# Fitting a minibinder to a Micromonospora polyketide cyclase family protein

A lone tryptophan sits among the tyrosines, phenylalanines and charged side chains of our site, on a Micromonospora protein of the polyketide cyclase / dehydrase and lipid transport family. What does such a surface ask of a binder?

The target sequence: MVDKRVLELLLGQQDLGGDWQINGQADLPRERRTSNPGCTRVERDLYDAGSTSLVGSLRWRMRSTEASKAILQVVKVHPKQGAEAEVSRVRASVKRCRSWGEGGDAPGYIFTLSMRSTTAPQAGDEAVAWRYTSRYGPASPAFTTYNVLFRLGDVTSLIEYAPGTRTSAAAAEKELHELAASAAARVDEAI

The starting minibinder, 63 residues long: MFFYYMDDKDVEKELKEIQKRLKKVIEMIKKGNLSKEEREDIAYELLDIYNMLMRILKNSPLV

Predicted structure:
Amino acid sequence: MVDKRVLELLLGQQDLGGDWQINGQADLPRERRTSNPGCTRVERDLYDAGSTSLVGSLRWRMRSTEASKAILQVVKVHPKQGAEAEVSRVRASVKRCRSWGEGGDAPGYIFTLSMRSTTAPQAGDEAVAWRYTSRYGPASPAFTTYNVLFRLGDVTSLIEYAPGTRTSAAAAEKELHELAASAAARVDEAI
Amino acid sequence: MFFYYMDDKDVEKELKEIQKRLKKVIEMIKKGNLSKEEREDIAYELLDIYNMLMRILKNSPLV
Repeated sequence: MVDKRVLELLLGQQDLGGDWQINGQADLPRERRTSNPGCTRVERDLYDAGSTSLVGSLRWRMRSTEASKAILQVVKVHPKQGAEAEVSRVRASVKRCRSWGEGGDAPGYIFTLSMRSTTAPQAGDEAVAWRYTSRYGPASPAFTTYNVLFRLGDVTSLIEYAPGTRTSAAAAEKELHELAASAAARVDEAI
Repeated sequence: MFFYYMDDKDVEKELKEIQKRLKKVIEMIKKGNLSKEEREDIAYELLDIYNMLMRILKNSPLV
């Protein structure tokens, strides 16, 4: 479901280049048993408009060889003070949600998850950025995304970036910041 | 956070792609006499396959 107004706020092909292709929209995350319902709820709320926000989203995947390389963007237009509230909640969660478990059968958890603050880009009126890691069991390599939520006026834009397997953390953050700049320019042009 | 729902057809499609990629890795290993560069390429391919498996496990009804 994409309102015409939110379509203009989403990254487009010209922002990403010819190697990227649209691969769908955001889906609400699966509910799982969790060691920290508050942290799990923040994840779910990022994809959900609730009753009062307009929402648009696109998933992008790399057309070439790195199937794990991906972008998810969710854009929302909020009622009064909603955008500020979303950024505030995410900032608090990034600080608080340093480690928690999800999924599997008791007594343990099959996934170990974490958020770690990273340098936010100069995008919009305010932004929060973080690394998100997921491990299937404690000994497994992490699956990592680099993420930003920025606000410009009543608009928030979430960008989740899964870099290529050869991409350094520094390069992934730089690439995320470039995506955030493009997304912020789109919002500026539309309002 | 990078989530989306995968139904059984989505899972099957991804597993077939993983199978194809693993076959390519096996062919490279069978060739033998791998350069340092080739060994690194195989390692990165296996990491990409691991990330695909993680996506399936996190986003499908299998778990």

Nobody has measured binding here, so every structure and outcome we discuss is a computed prediction. Each variant makes substitutions in the template, the best binder so far.

## 1. F2A+D7S

Does F2A+D7S reduce the binder's predicted affinity? No, it leaves it about as is. These loop substitutions remove an aromatic ring and a negative charge, but neither design docks reliably, so we have no contacts to compare. The start remains the template.

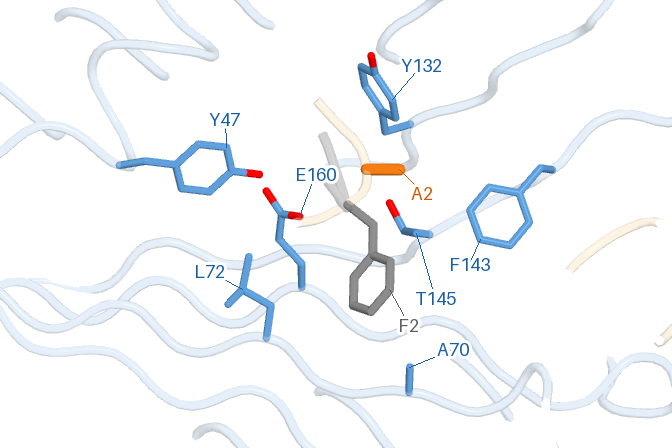
F2A near target Y47, L72 and E160, with the old side chain gray, the new one orange and target residues blue. Each close-up shows one of several predicted models, with close polar atoms joined by dashes; the text goes by what most predictions agree on, which may be fewer bonds.

## 2. L47Y+M54E

Following L47Y+M54E, how does the binder compare with the template? It is predicted to bind worse. The second helix trades hydrophobic side chains for a phenol and an acid. Burying a charge can be costly, but without a trustworthy complex that is only a guess.

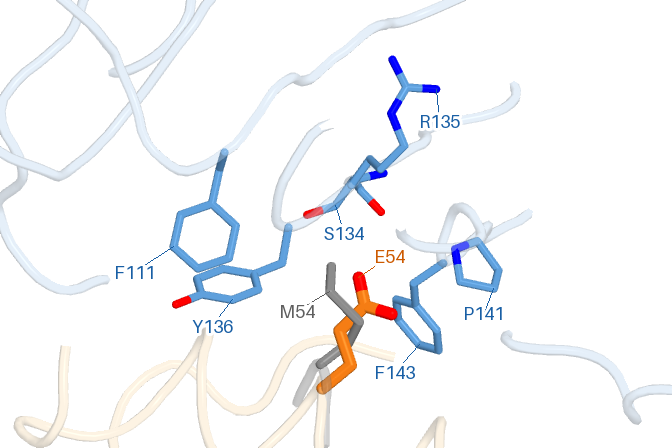
M54E beside target F111, S134, Y136 and F143.

## 3. N51L+L57V

Does N51L+L57V improve predicted binding? No, it's roughly neutral. On the second helix, an amide becomes hydrophobic and a leucine shrinks. The binder's placement stays uncertain, and we keep the template.

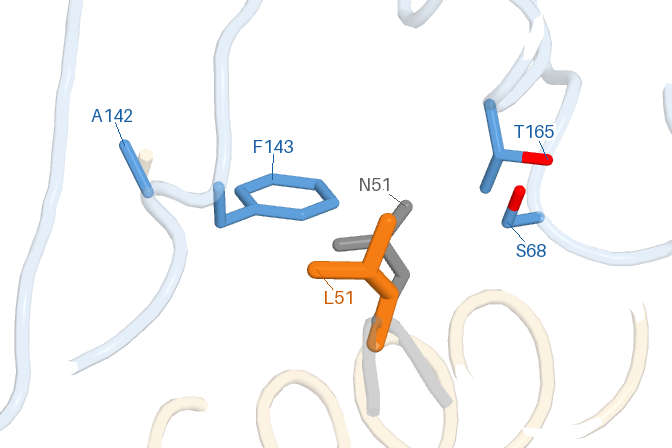
N51L near target S68, F143 and T165.

## 4. D48Y+Y50V

Does D48Y+Y50V make this binder stickier? No, it is modelled as less sticky. The second helix swaps an acid for a ring at one position and loses a ring at another. With neither design securely placed, contacts cannot explain the decline.

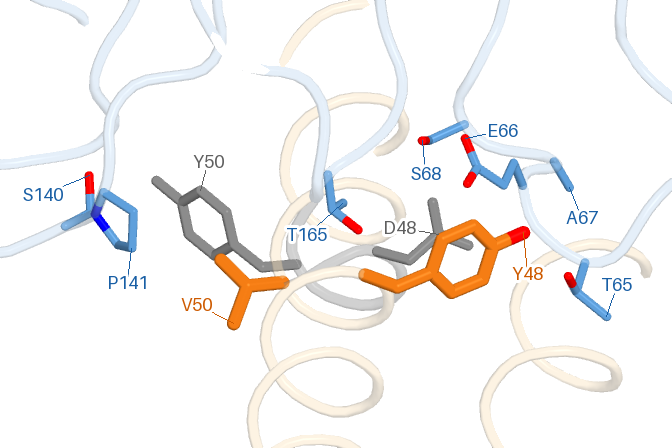
D48Y+Y50V with target E66, S68, S140 and P141.

## 5. F3Y+Y44K

Does F3Y+Y44K reduce the computed affinity? No, it stays much the same. The opening loop gains a hydroxyl and the second helix a positive charge, yet no dependable binding mode emerges. The template stands.

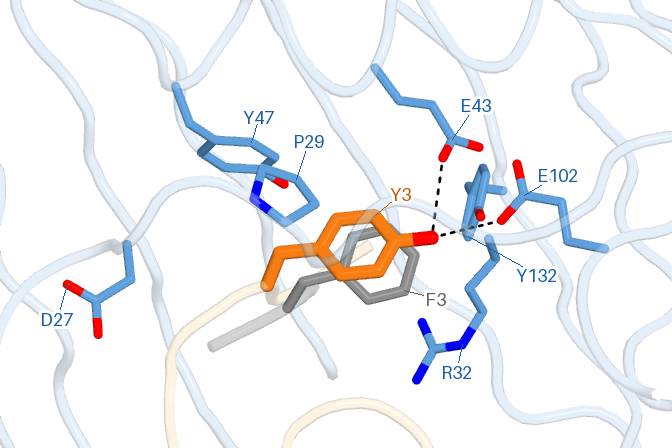
F3Y among target P29, E43, Y47 and Y132.

## 6. Y44F+S60N

After Y44F+S60N, how does the binder compare with the template? It is expected to bind comparably. Both substitutions are mild, removing a hydroxyl from the second helix and exchanging polar residues in the tail. Docking remains unresolved, and neither is kept.

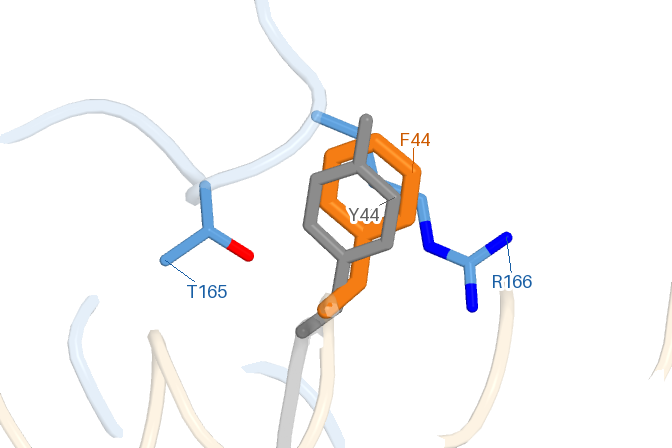
Y44F beside target T165 and R166.

## 7. F3R+R21K+K58R

Does F3R+R21K+K58R improve predicted binding? Yes, and this variant becomes the template.

We now have a credible complex. Binder R3 forms salt bridges with target E43 and E102, rests against P29 and makes a backbone hydrogen bond to Y47, though it lies near the target's positive R32. Binder R58 leans on target F111, hydrogen-bonds to Y132 and S134, and makes a backbone hydrogen bond to R32. Binder K21 only grazes target T65 and A67. The arginines seem the likelier contributors, but no substitution is tested alone.

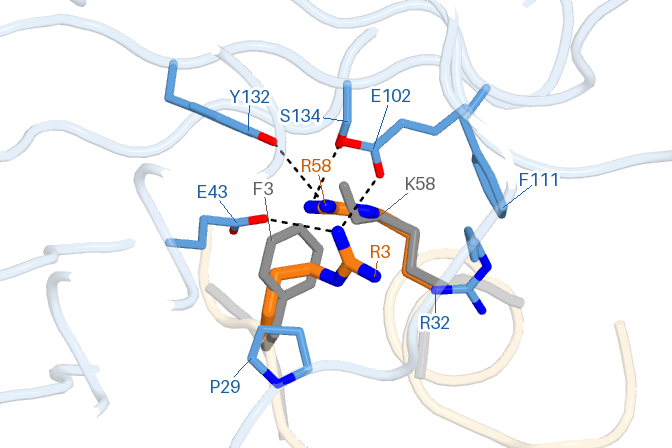
F3R+K58R with target R32, E43, E102, F111, Y132 and S134.

## 8. M52G+S60A

Does M52G+S60A make the binder stickier? No, it is predicted to be less sticky, and its placement becomes uncertain again. In the template, M52 lies against target A67 and S68, while binder S60 merely brushes target R32. Glycine removes that packing side chain and tends to loosen helices, making M52G a plausible but unproven cause.

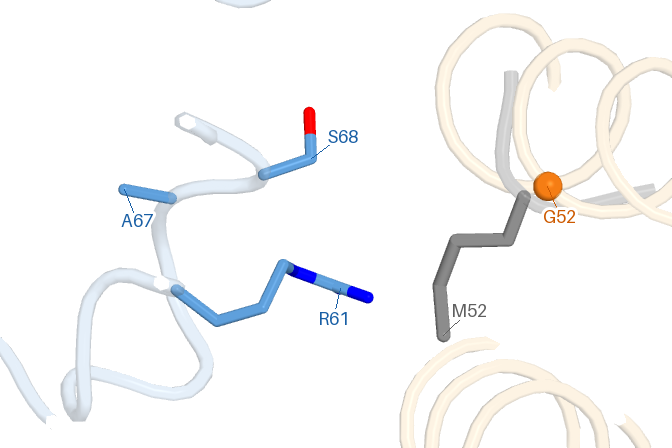
M52G near target R61, A67 and S68.

## 9. R3H+R58Q

Does R3H+R58Q reduce the modelled affinity? No, it leaves it roughly unchanged, and the template stays. Binder H3 gives up the salt bridges but hydrogen-bonds to target E43 and Y132. Binder Q58 retains contact with target R32, F111 and S134, and binder Y4 gains a hydrogen bond to target R59. Neutral polar contacts can apparently stand in for charged ones here.

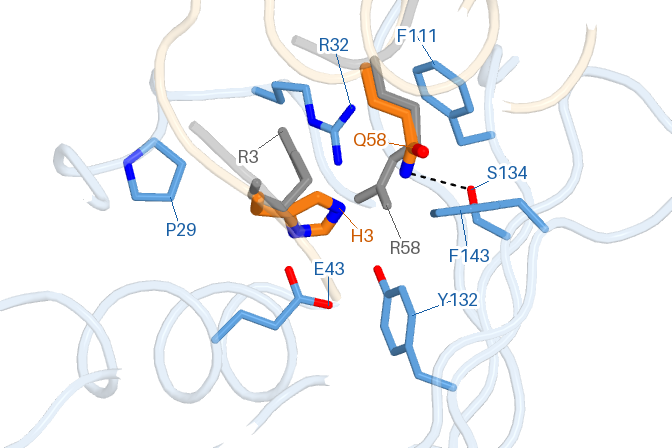
R3H+R58Q with target E43, F111, Y132 and S134.

## 10. F2Q

Following F2Q, how does binding compare with the template's? It is computed to be comparable, so F2 stays. That ring nestles against target residues including A70, L72 and T145, with a backbone hydrogen bond to E160, whereas glutamine finds no lasting partner. Binder Y5 and R55 also lose their packing with target R30 and F143, respectively, while binder Y4 gains a hydrogen bond to target R59. The contacts don't explain why these losses cost so little.

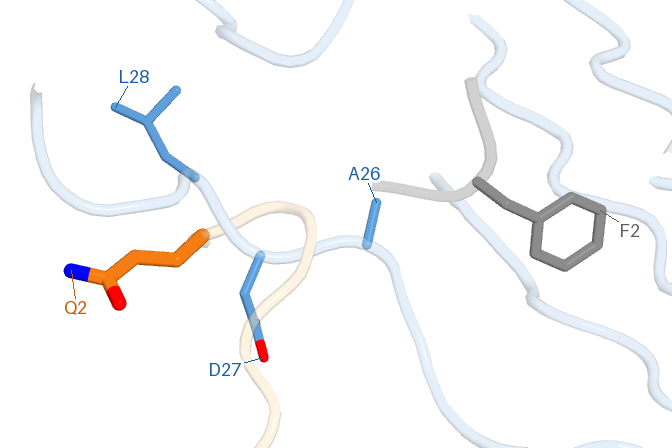
F2Q near target A26, D27 and L28, with the old binder laid onto the new pose.

## 11. R3S

Does R3S improve predicted binding? Yes, and serine joins the template.

This loop position loses its salt bridges to target E43 and E102, but serine fits against E43 and Y47 and preserves the backbone hydrogen bond to Y47. Its neighbours gain: binder M1 reaches target L46, and binder Y4 meets target A26 and hydrogen-bonds to R59. Perhaps a small side chain lets the loop settle closer. Relief of repulsion from target R32 is unlikely to be the whole story, since the histidine variant brings no gain.

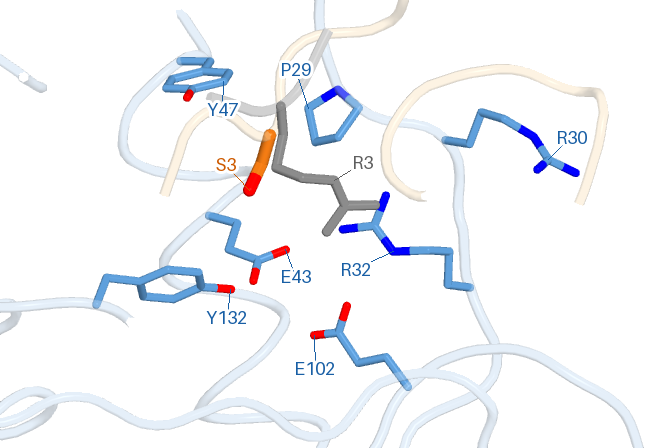
R3S among target R32, E43, Y47 and E102.

## 12. E14I+Y44I

Does E14I+Y44I make this binder stickier? No, it is modelled as far less sticky, and it no longer docks convincingly. In the template, E14 on the first helix forms a salt bridge with target R61, and Y44 on the binder's second helix lies against target T165 and R166. Isoleucine offers neither a charge nor a flat ring. Both helices may lose a foothold, though we cannot apportion the damage.

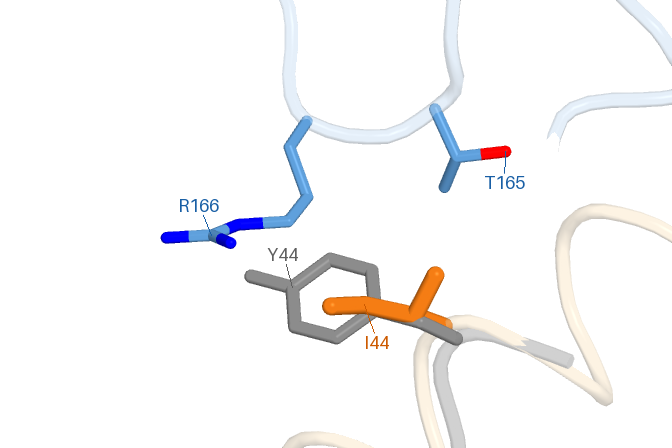
Y44I beside target T165 and R166.

## 13. F2L+M54H

Does F2L+M54H reduce the predicted affinity? No, it raises it, and both substitutions carry forward.

Binder L2 covers less of the target than phenylalanine but still touches L72, T145 and A162 and keeps the backbone hydrogen bond to E160. On the second helix, H54 retains methionine's contacts with target S134, R135, Y136 and F143, adding packing with F111 and a hydrogen bond to S134. A polar ring may suit this aromatic patch with its serine hydroxyl, although either substitution could be responsible. The gain comes despite losses elsewhere, including binder N51's contact with target S68.

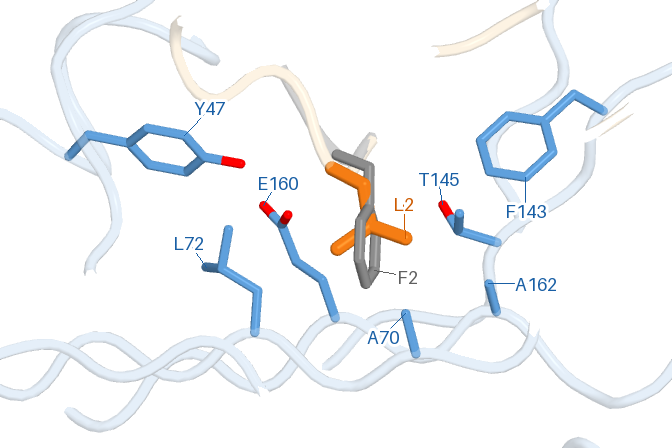
F2L near target L72, T145, E160 and A162.

## 14. Y4F

Following Y4F, how does the binder compare with the template? It is expected to bind comparably, and we keep tyrosine. Either ring in this loop sits against target A26, R59 and L72. Only the hydrogen bond to R59 disappears, suggesting that the hydroxyl adds little.

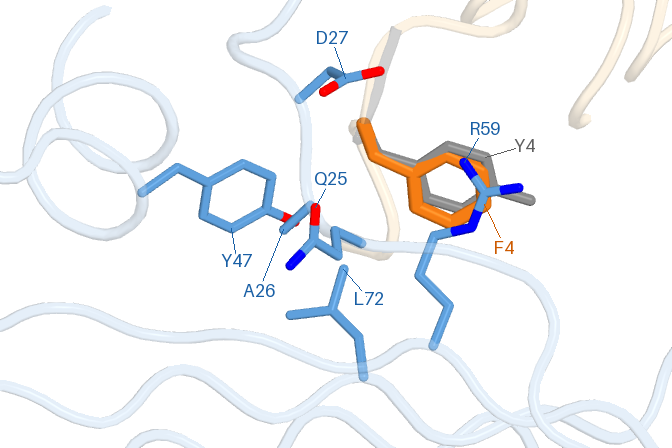
Y4F beside target A26, R59 and L72.

## 15. K13Y+P61D

Does K13Y+P61D improve computed binding? Yes, and the variant becomes the template.

On the first helix, lysine's hydrogen bond to target N23 gives way to a tyrosine that rests against target R61 and hydrogen-bonds to it. In the tail, proline hardly reaches target R30, whereas aspartate forms a salt bridge with it. Each substitution gives a target arginine a suitable partner, so either could help. Binder Y4 loses its hydrogen bond to target R59, which again looks dispensable.

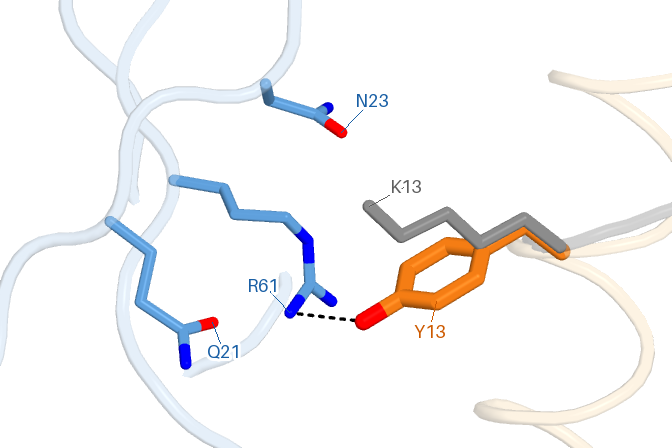
K13Y with target Q21, N23 and R61.

## 16. D10Q+D41N+R55S

Does D10Q+D41N+R55S make the binder stickier? No, it is predicted to be less sticky.

D10Q loses a salt bridge to target R59, and D41N reduces one with target R166 to a hydrogen bond. R55S drops a hydrogen bond to the backbone of target S68 and keeps only a glancing touch on F143. The binder's opening loop also rearranges its contacts. Weaker charge pairing is a reasonable explanation, but we cannot separate it from the lost packing.

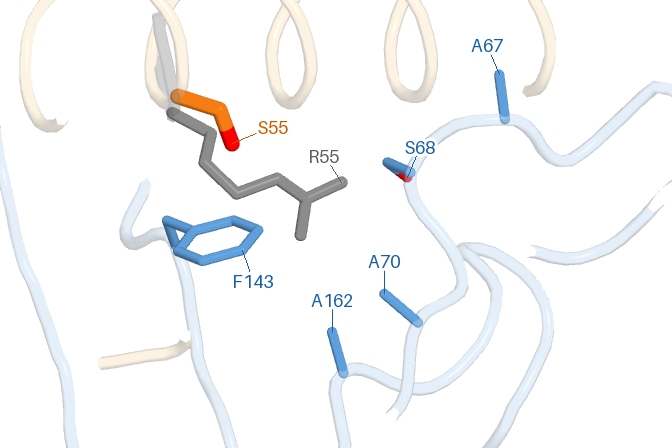
R55S near target A67, S68 and F143.

## What does this target want?

The best design is variant 15, predicted to bind far better than the start. It carries F2L+F3S+K13Y+R21K+M54H+K58R+P61D.

Its sequence: MLSYYMDDKDVEYELKEIQKKLKKVIEMIKKGNLSKEEREDIAYELLDIYNMLHRILRNSDLV

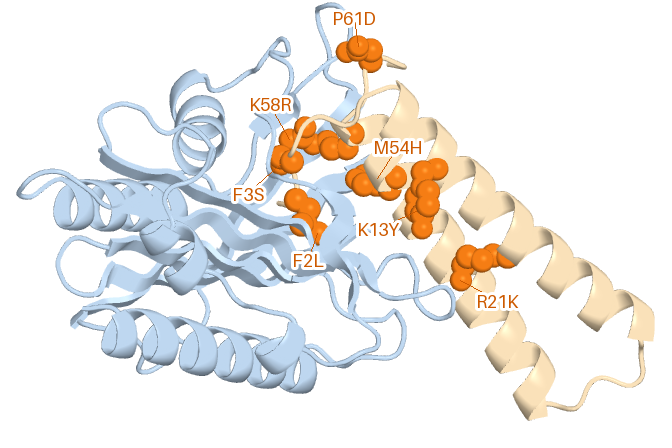
The final complex, with the target pale blue, the binder pale orange and side chains that differ from the start as orange spheres.

The predictions favor an opening loop held by backbone hydrogen bonds, with a small polar serine at binder position 3 beside target E43 and Y47. R3S is the only gain traced to a single substitution. Position 2 is more tolerant than its contacts suggest, and position 4 accepts tyrosine or phenylalanine.

They also favor partners for the target's arginines. Binder acids D10, E14, D41 and D61 pair with target R59, R61, R166 and R30, respectively, while binder rings Y13 and Y44 lie against target R61 and R166. Around target F111, Y132, S134 and F143, the preferred side chains both pack and hydrogen-bond, as binder H54 and R58 do. In the final complex, R58 also pairs with target E43 and E102.

What should we avoid? The warnings all come from combined substitutions, but the predictions argue against stripping the acids and rings that face target arginines, shortening binder R55, or putting glycine at position 52 of the second helix.